Interviewer: The target is a RAMA domain-containing protein from Sphingomonadales: MQIDIDFEVFKELTARREHEAHTYNDVLRELLGMDSSIDRLEGIGREDGLVSGGRKSFVLRDGELPDGTKLRAIYKGTGYRATIQDGRWVDSEGREHRSPSAAASAISHTNVNGLRFWHAKRPNDHDFTRLDILLARRP

The starting design is an 89-residue minibinder: GRKYKVGQKIKAKPDPYSEPSEQYVLAYVENSKGKLLAVVSDEKNPKFDPEDPNYSLYDEEEGYFDALADDSDRLYKEGYKKYQAYLAQ

Computed backbone of the complex, before any changes:
């Protein structure tokens, strides 16, 4: 994506870059107020270095999914994605769903077990795992 | 116990946030903890396909699907086999 800006705007954006990893996009987001509530993971490590886990989890009958959890499913050869955003299940079209099964029904048009339908990767996970496995209690 | 007959059409939903839909009771199965579950499907004669979640395990006591049922893959297969045997009578 590209936009046209004049030299004076470019010069000002450049002057606001604090270091080589502080991109023009980062500067623009700061000027627009889009990042004001969240620190970036740039090695500051003030807490445990994980900032996305500080927002609300998505609560469901069988457990919870932390903020920033990525969801995916394959249904009849097509991939579908969603994320947990501050306690909300948000699909790729920006629609919110109150449960994994409701999100799955929006795709399949049938009532299905959403915990078998979706795979999830929490912010600290390495891989996607089927939700029922991820949420299962240990015996 | 069992609330429904095999082949009976019931209204069921997976959780409190979903709309109920018509489901057919295909079989009753028992999980490893002794809990009785109804195998249900929105189709009267569904094909068994582990890649298509066309079956659900309905918990009559809770009124929703048992989404974390232990041995669920085994129970689906068992329910399918029981239902095929029932239809063959």
């Amino acid at each position: 994506m590209q936009i046209d800006i004049d030299f004076e705007v470019f010069k000002e954006l450049t002057a606001r870059r604090e270091h080589e990893a502080h991109t023009y996009n980062d500067v623009l987001r700061e000027l627009l107020g889009m990042d004001s509530s969240i620190d970036r993971l740039e090695g500051i490590g003030r807490e445990d270095g994980l900032v996305s886990g500080g927002r609300k989890s998505f609560v469901l009958r069988d457990g919870e999914l932390p903020d920033g959890t990525k969801l995916r499913a394959i249904y009849k050869g097509t991939g579908y994605r969603a994320t947990i955003q501050d306690g909300r299940w948000v699909d790729s079209e920006g629609r919110e769903h109150r449960s994994p099964s409701a999100a799955a029904s929006a795709i399949s048009h049938t009532n299905v077990n959403g915990l078998r339908f979706w795979h999830a990767k929490r912010p600290n996970d390495h891989d996607f795992t089927r939700l029922d496995i991820l949420l299962a209690r240990r015996p | 116990g069992r609330k429904y007959k095999v082949g009976q059409k019931i209204k069921a939903k997976p959780d409190p946030y979903s709309e109920p839909s018509e489901q057919y009771v295909l079989a009753y199965v028992e999980n490893s903890k002794g809990k009785l579950l109804a195998v249900v499907s929105d189709e009267k004669n569904p094909k068994f396909d582990p890649e298509d979640p066309n079956y659900s395990l309905y918990d009559e006591e809770e009124g929703y699907f048992d989404a974390l049922a232990d041995d669920s893959d085994r129970l689906y297969k068992e329910g399918y086999k029981k239902y095929q045997a029932y239809l063959a009578q």

Where do the two meet?

Designer: Every structure and effect I describe is computed rather than measured. The site combines target loops with short helical stretches. The binder's Pro14, Glu19, Ser21 and Phe65 gather around the target's Asn111, while its Asp15 and Tyr17 reach Ser99 and Arg98. Binder Pro53 rests against Val112 and Phe117, and binder Leu68 against Asp62, Leu115, Asp132 and Leu135. From the binder's first helix, Asp73 and Tyr76 meet the target's Arg116.

Interviewer: Tell me if histidine in place of the binder's Pro20 compromises binding.

Designer: Yes, predicted binding is severely compromised. Pro20 sits in a loop and only grazes the target's Asn111, and with histidine there is no reliable bound structure. Proline may hold the loop so that its neighbours, Glu19 and Ser21, can hydrogen-bond to that asparagine.

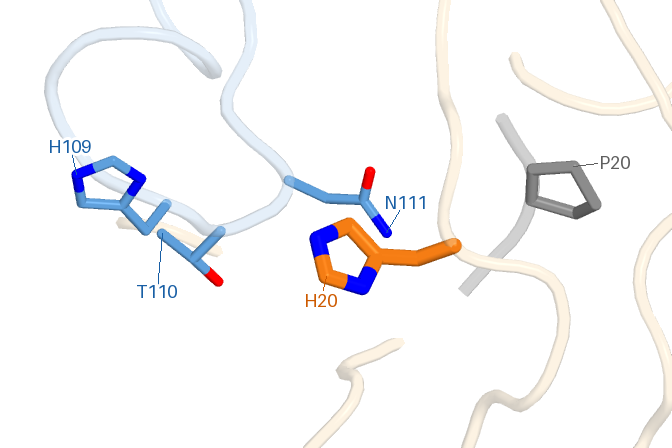
Histidine in place of Pro20 near target His109, Thr110 and Asn111, with the old side chain gray, the new one orange and target residues blue. Throughout, dashed lines are the polar contacts of just the one model drawn; the text follows the consensus of the predictions, so the two can differ.

Interviewer: What happens to binding if we go with leucine in place of the binder's Tyr76?

Designer: It is predicted to improve. Both residues pack against the target's Arg116 from the first helix, so the contacts alone don't explain the gain. Leucine favors helices and may fit the nonpolar stem of arginine more comfortably than a bulky ring does. This becomes the best design so far, and Leu76 is carried forward.

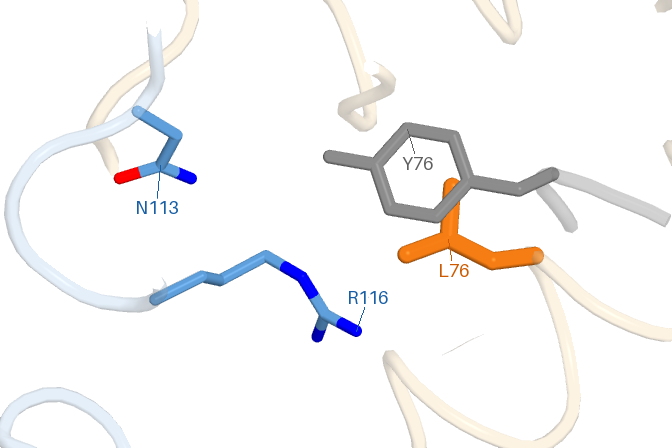
Leucine in place of Tyr76, with target Asn113 and Arg116.

Interviewer: Is the variant with proline in place of the binder's Ala12 predicted to be the better binder?

Designer: No, it is predicted to be far worse than the best design so far. Ala12, in the first strand, lightly brushes the target's Asn111, and the proline variant has no trustworthy placement. Proline lacks a backbone amide hydrogen and restricts the chain's angles, so it probably distorts the strand.

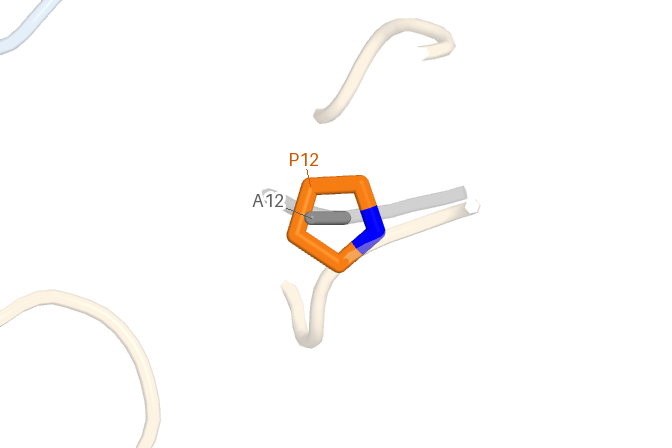
Proline in place of Ala12, overlaid on the earlier design's pose, with no target residue near enough to draw.

Interviewer: Does the binder bind the target better with leucine in place of its Asp73?

Designer: No, much worse in the prediction. In the best design so far, this helix aspartate forms salt bridges with the target's Arg116 and Arg130. With leucine, no convincing complex emerges. The likely cause is that those positively charged side chains lose their negative partner, which a hydrocarbon cannot replace.

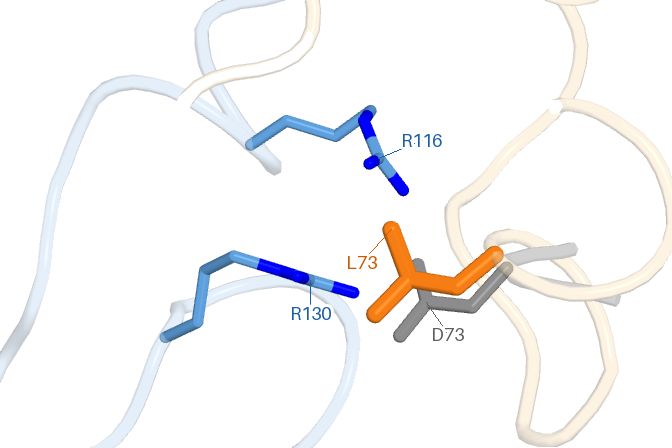
Leucine in place of Asp73, overlaid on the earlier design's pose, with target Arg116 and Arg130.

Interviewer: Indicate whether proline in place of the binder's Ala67 raises, lowers or preserves binding.

Designer: It lowers predicted binding sharply. Ala67 makes only glancing contact with the target's Arg61, and proline leaves the binding arrangement uncertain. This loop position lies between Phe65 and Leu68, which both pack against the target, so constraining its backbone could displace them.

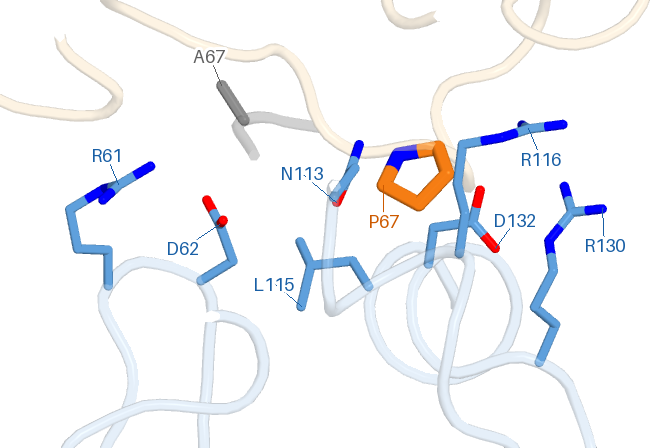
Proline in place of Ala67, overlaid on the earlier design's pose, with target residues including Arg61, Asp62, Asn113 and Leu115.

Interviewer: Could you tell me how binding shifts, if at all, with tyrosine in place of the binder's Ser56?

Designer: The prediction shifts far downward. Ser56, in the fourth strand, just reaches the target's Asn113, and the tyrosine variant cannot be placed with confidence. The ring may be too large, or the serine's own hydroxyl may matter. This design can't separate those possibilities.

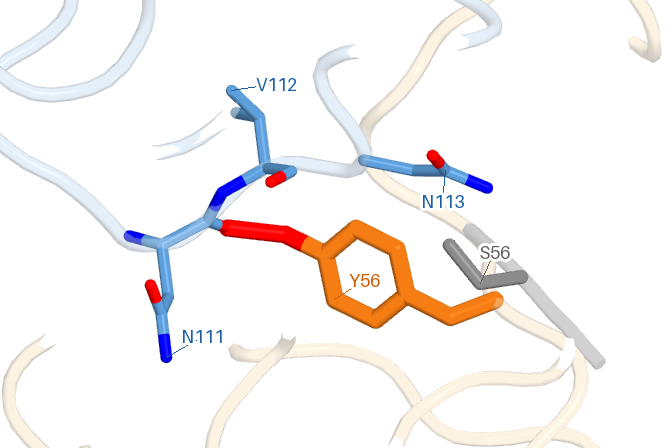
Tyrosine in place of Ser56, with target Asn111, Val112 and Asn113.

Interviewer: Tell me if serine in place of the binder's Asp15 compromises binding.

Designer: Yes, heavily, according to the prediction. Asp15 hydrogen-bonds from its loop to the target's Ser99, and with serine there is no dependable complex. Serine can form hydrogen bonds too, but it is shorter and uncharged, so it may lack the reach or strength this contact needs.

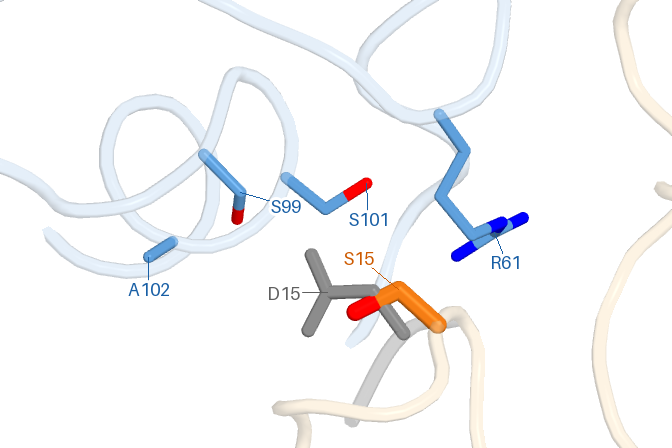
Serine in place of Asp15, overlaid on the earlier design's pose, with target Arg61, Ser99, Ser101 and Ala102.

Interviewer: What happens if we go with alanine in place of the binder's Pro50?

Designer: Predicted binding gets much weaker. Pro50 only skims the target's Arg116. Alanine keeps no consistent contact, and the binder sits differently on the target. Such a faint contact hardly explains so large a loss, though a change in the shape of this loop might.

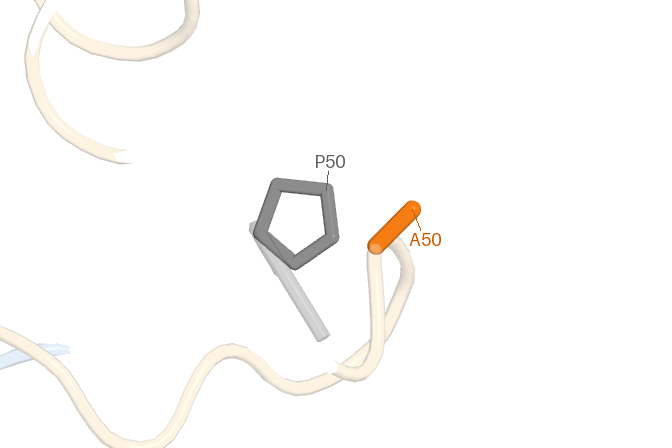
Alanine in place of Pro50, with the old binder overlaid on the new pose and no target residue near enough to draw.

Interviewer: Is the variant with aspartate in place of the binder's Tyr55 predicted to be the better binder?

Designer: No, it is predicted to be much worse. Tyr55 is another loop residue at the fringe of the target's Arg116, and the aspartate variant finds no clear placement. A negative charge might seem suited to arginine, but the aromatic ring may be supporting the binder's own structure.

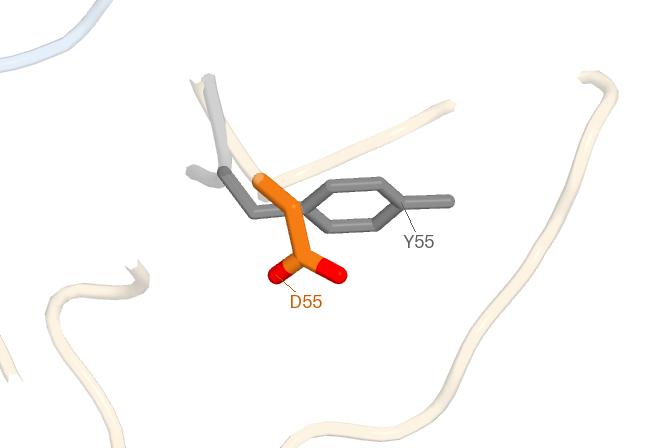
Aspartate in place of Tyr55, overlaid on the earlier design's pose, with no target residue near enough to draw.

Interviewer: Does the binder bind better with phenylalanine in place of its Asn54?

Designer: No, the prediction is worse. Asn54, in a loop, has no lasting contact with the target, whereas phenylalanine packs against the target's Tyr75, Ser108, Thr110 and Val112. Elsewhere, binder Ser72 gains a hydrogen bond to Arg116, and binder Tyr17 loses its packing against Ser99. Added contact doesn't guarantee a better design, and accommodating the ring may strain the fit elsewhere.

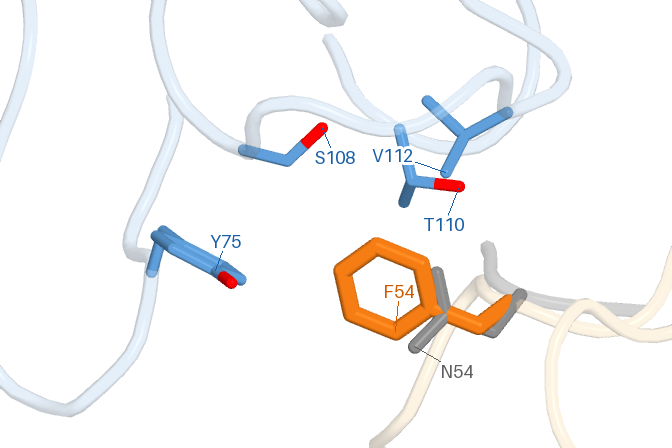
Phenylalanine in place of Asn54, with target Tyr75, Ser108, Thr110 and Val112.

Interviewer: Indicate whether glutamine in place of the binder's Asp52 raises, lowers or preserves binding.

Designer: It greatly lowers predicted binding. Asp52 makes no stable contact with the target. Glutamine packs against the target's His109, but with the binder in a different arrangement. Aspartate often stabilizes turns, so it may help shape the loop that presents Pro53.

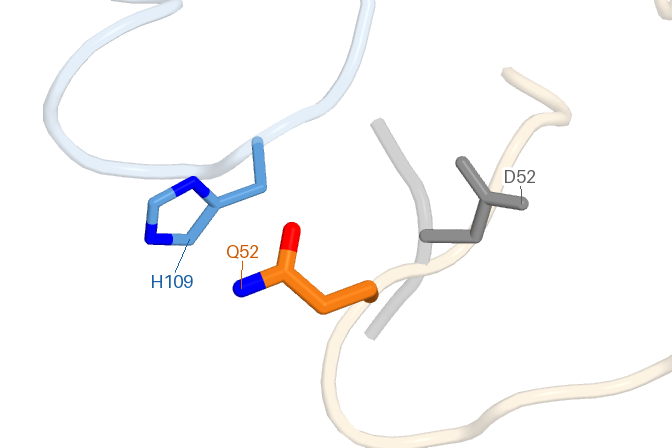
Glutamine in place of Asp52, with the old binder overlaid on the new pose and target His109.

Interviewer: How does binding shift, if at all, with leucine in place of the binder's Phe65?

Designer: It shifts steeply downward in the prediction. Phe65, in the fifth strand, lies against the target's Asn111, Val112 and Asn113 and makes a backbone hydrogen bond to Asn113. Leucine gives no credible bound structure. It is also hydrophobic, so this stretch of the target probably needs the broad, flat face of the ring.

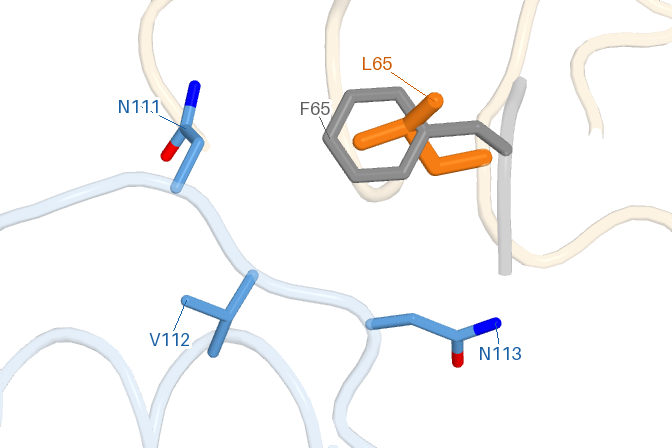
Leucine in place of Phe65, overlaid on the earlier design's pose, with target Asn111, Val112 and Asn113.

Interviewer: Tell me if alanine in place of the binder's Ser56 compromises binding.

Designer: Yes, predicted binding falls a long way. The serine's light touch on the target's Asn113 again gives way to an uncertain complex. Since both alanine and tyrosine fare badly, crowding can't be the whole explanation. The position seems to need a small side chain with a hydroxyl, perhaps to support the binder's local structure.

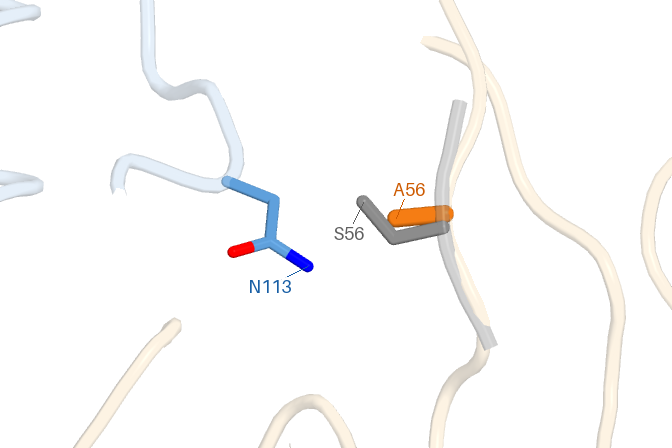
Alanine in place of Ser56, overlaid on the earlier design's pose, with target Asn113.

Interviewer: What happens to binding if we go with glutamate in place of the binder's Ala67?

Designer: It is predicted to improve. Where alanine only brushes the target's Arg61, glutamate forms a salt bridge with it. It also hydrogen-bonds to Ser101, makes a backbone hydrogen bond to Asn113, and packs against Asn113 and Leu115. These gains seem to outweigh the like charge of the target's nearby Asp62. Unlike proline, glutamate offers reach and charge without constraining the backbone.

The surroundings adjust too. Binder Phe65 moves its backbone hydrogen bond from Asn113 to Arg61, binder Ala12 gains one to Asn111, and binder Ser72 hydrogen-bonds to Arg116. Binder Asp66 gives up its salt bridge with Arg61, and binder Tyr17 its packing against Ser99. With Glu67 added to Leu76, this is now the best design so far.

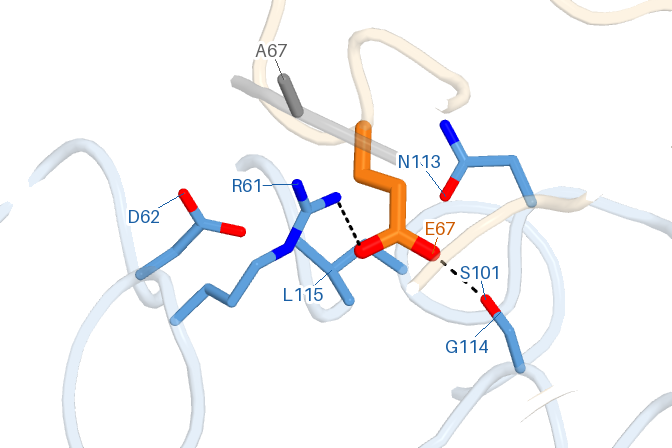
Glutamate in place of Ala67, with target residues including Arg61, Asp62, Ser101, Asn113 and Leu115.

Interviewer: Is the variant with arginine in place of the binder's Pro50 predicted to be the better binder?

Designer: No, it is predicted to be comparable, so proline stays. Both residues barely reach the target's Arg116. Proline is therefore not essential here, and the contacts don't explain why arginine is tolerated when alanine is not. The alanine design lacks Glu67, however, so the comparison is imperfect.

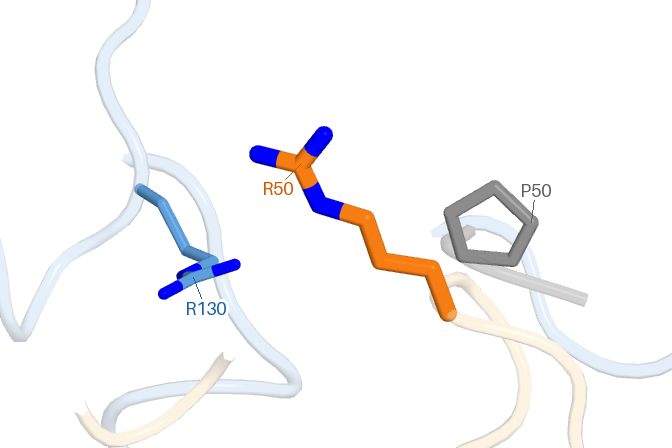
Arginine in place of Pro50, with target Arg130.

Interviewer: Does the binder bind better with glutamate in place of its Tyr17?

Designer: No, predicted binding is worse. Tyr17 packs from its loop against the target's Arg98, while glutamate hardly reaches it and forms no salt bridge. An aromatic face can lie along an arginine side chain, and here that appears more useful than an opposite charge that finds no partner.

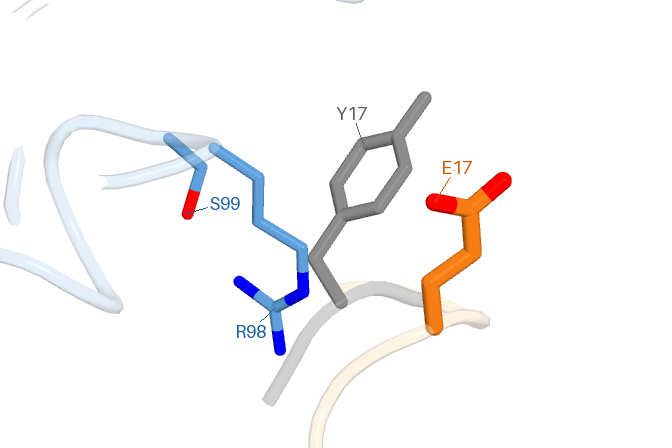
Glutamate in place of Tyr17, with target Arg98 and Ser99.

Interviewer: Which design is best overall?

Designer: The one with leucine in place of Tyr76 and glutamate in place of Ala67. It is predicted to bind far better than the starting design, with a confidently modelled interface.

Its sequence is: GRKYKVGQKIKAKPDPYSEPSEQYVLAYVENSKGKLLAVVSDEKNPKFDPEDPNYSLYDEEEGYFDELADDSDRLLKEGYKKYQAYLAQ

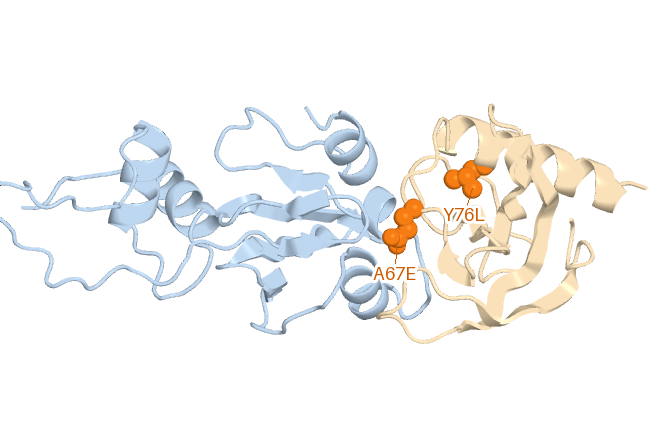
The whole final complex, with the target pale blue, the binder pale orange and the side chains that differ from the start as orange spheres.

Interviewer: What does this target want from a binder?

Designer: The predictions favor acidic side chains where they can pair with the target's arginines: binder Glu67 with Arg61, and binder Asp73 with Arg116 and Arg130. They also favor packing against arginine, with leucine at binder position 76 on Arg116 and tyrosine at 17 on Arg98. The target's Asn111 to Asn113 stretch prefers the ring of binder Phe65, and its Ser99 prefers binder Asp15. Binder Ala12, Glu19, Ser21 and Gln23 hydrogen-bond around Asn111 and Asp42 to Thr110, while Pro14, Pro53 and Leu68 add packing, though of these only Ala12 is varied.

The predictions argue against proline at binder positions 12 and 67, alanine at 50, and phenylalanine at 54 despite its added contacts. They also favor keeping the binder's Pro20, Asp52, Tyr55 and Ser56, which touch the target little or not at all but may hold the contacting residues in place.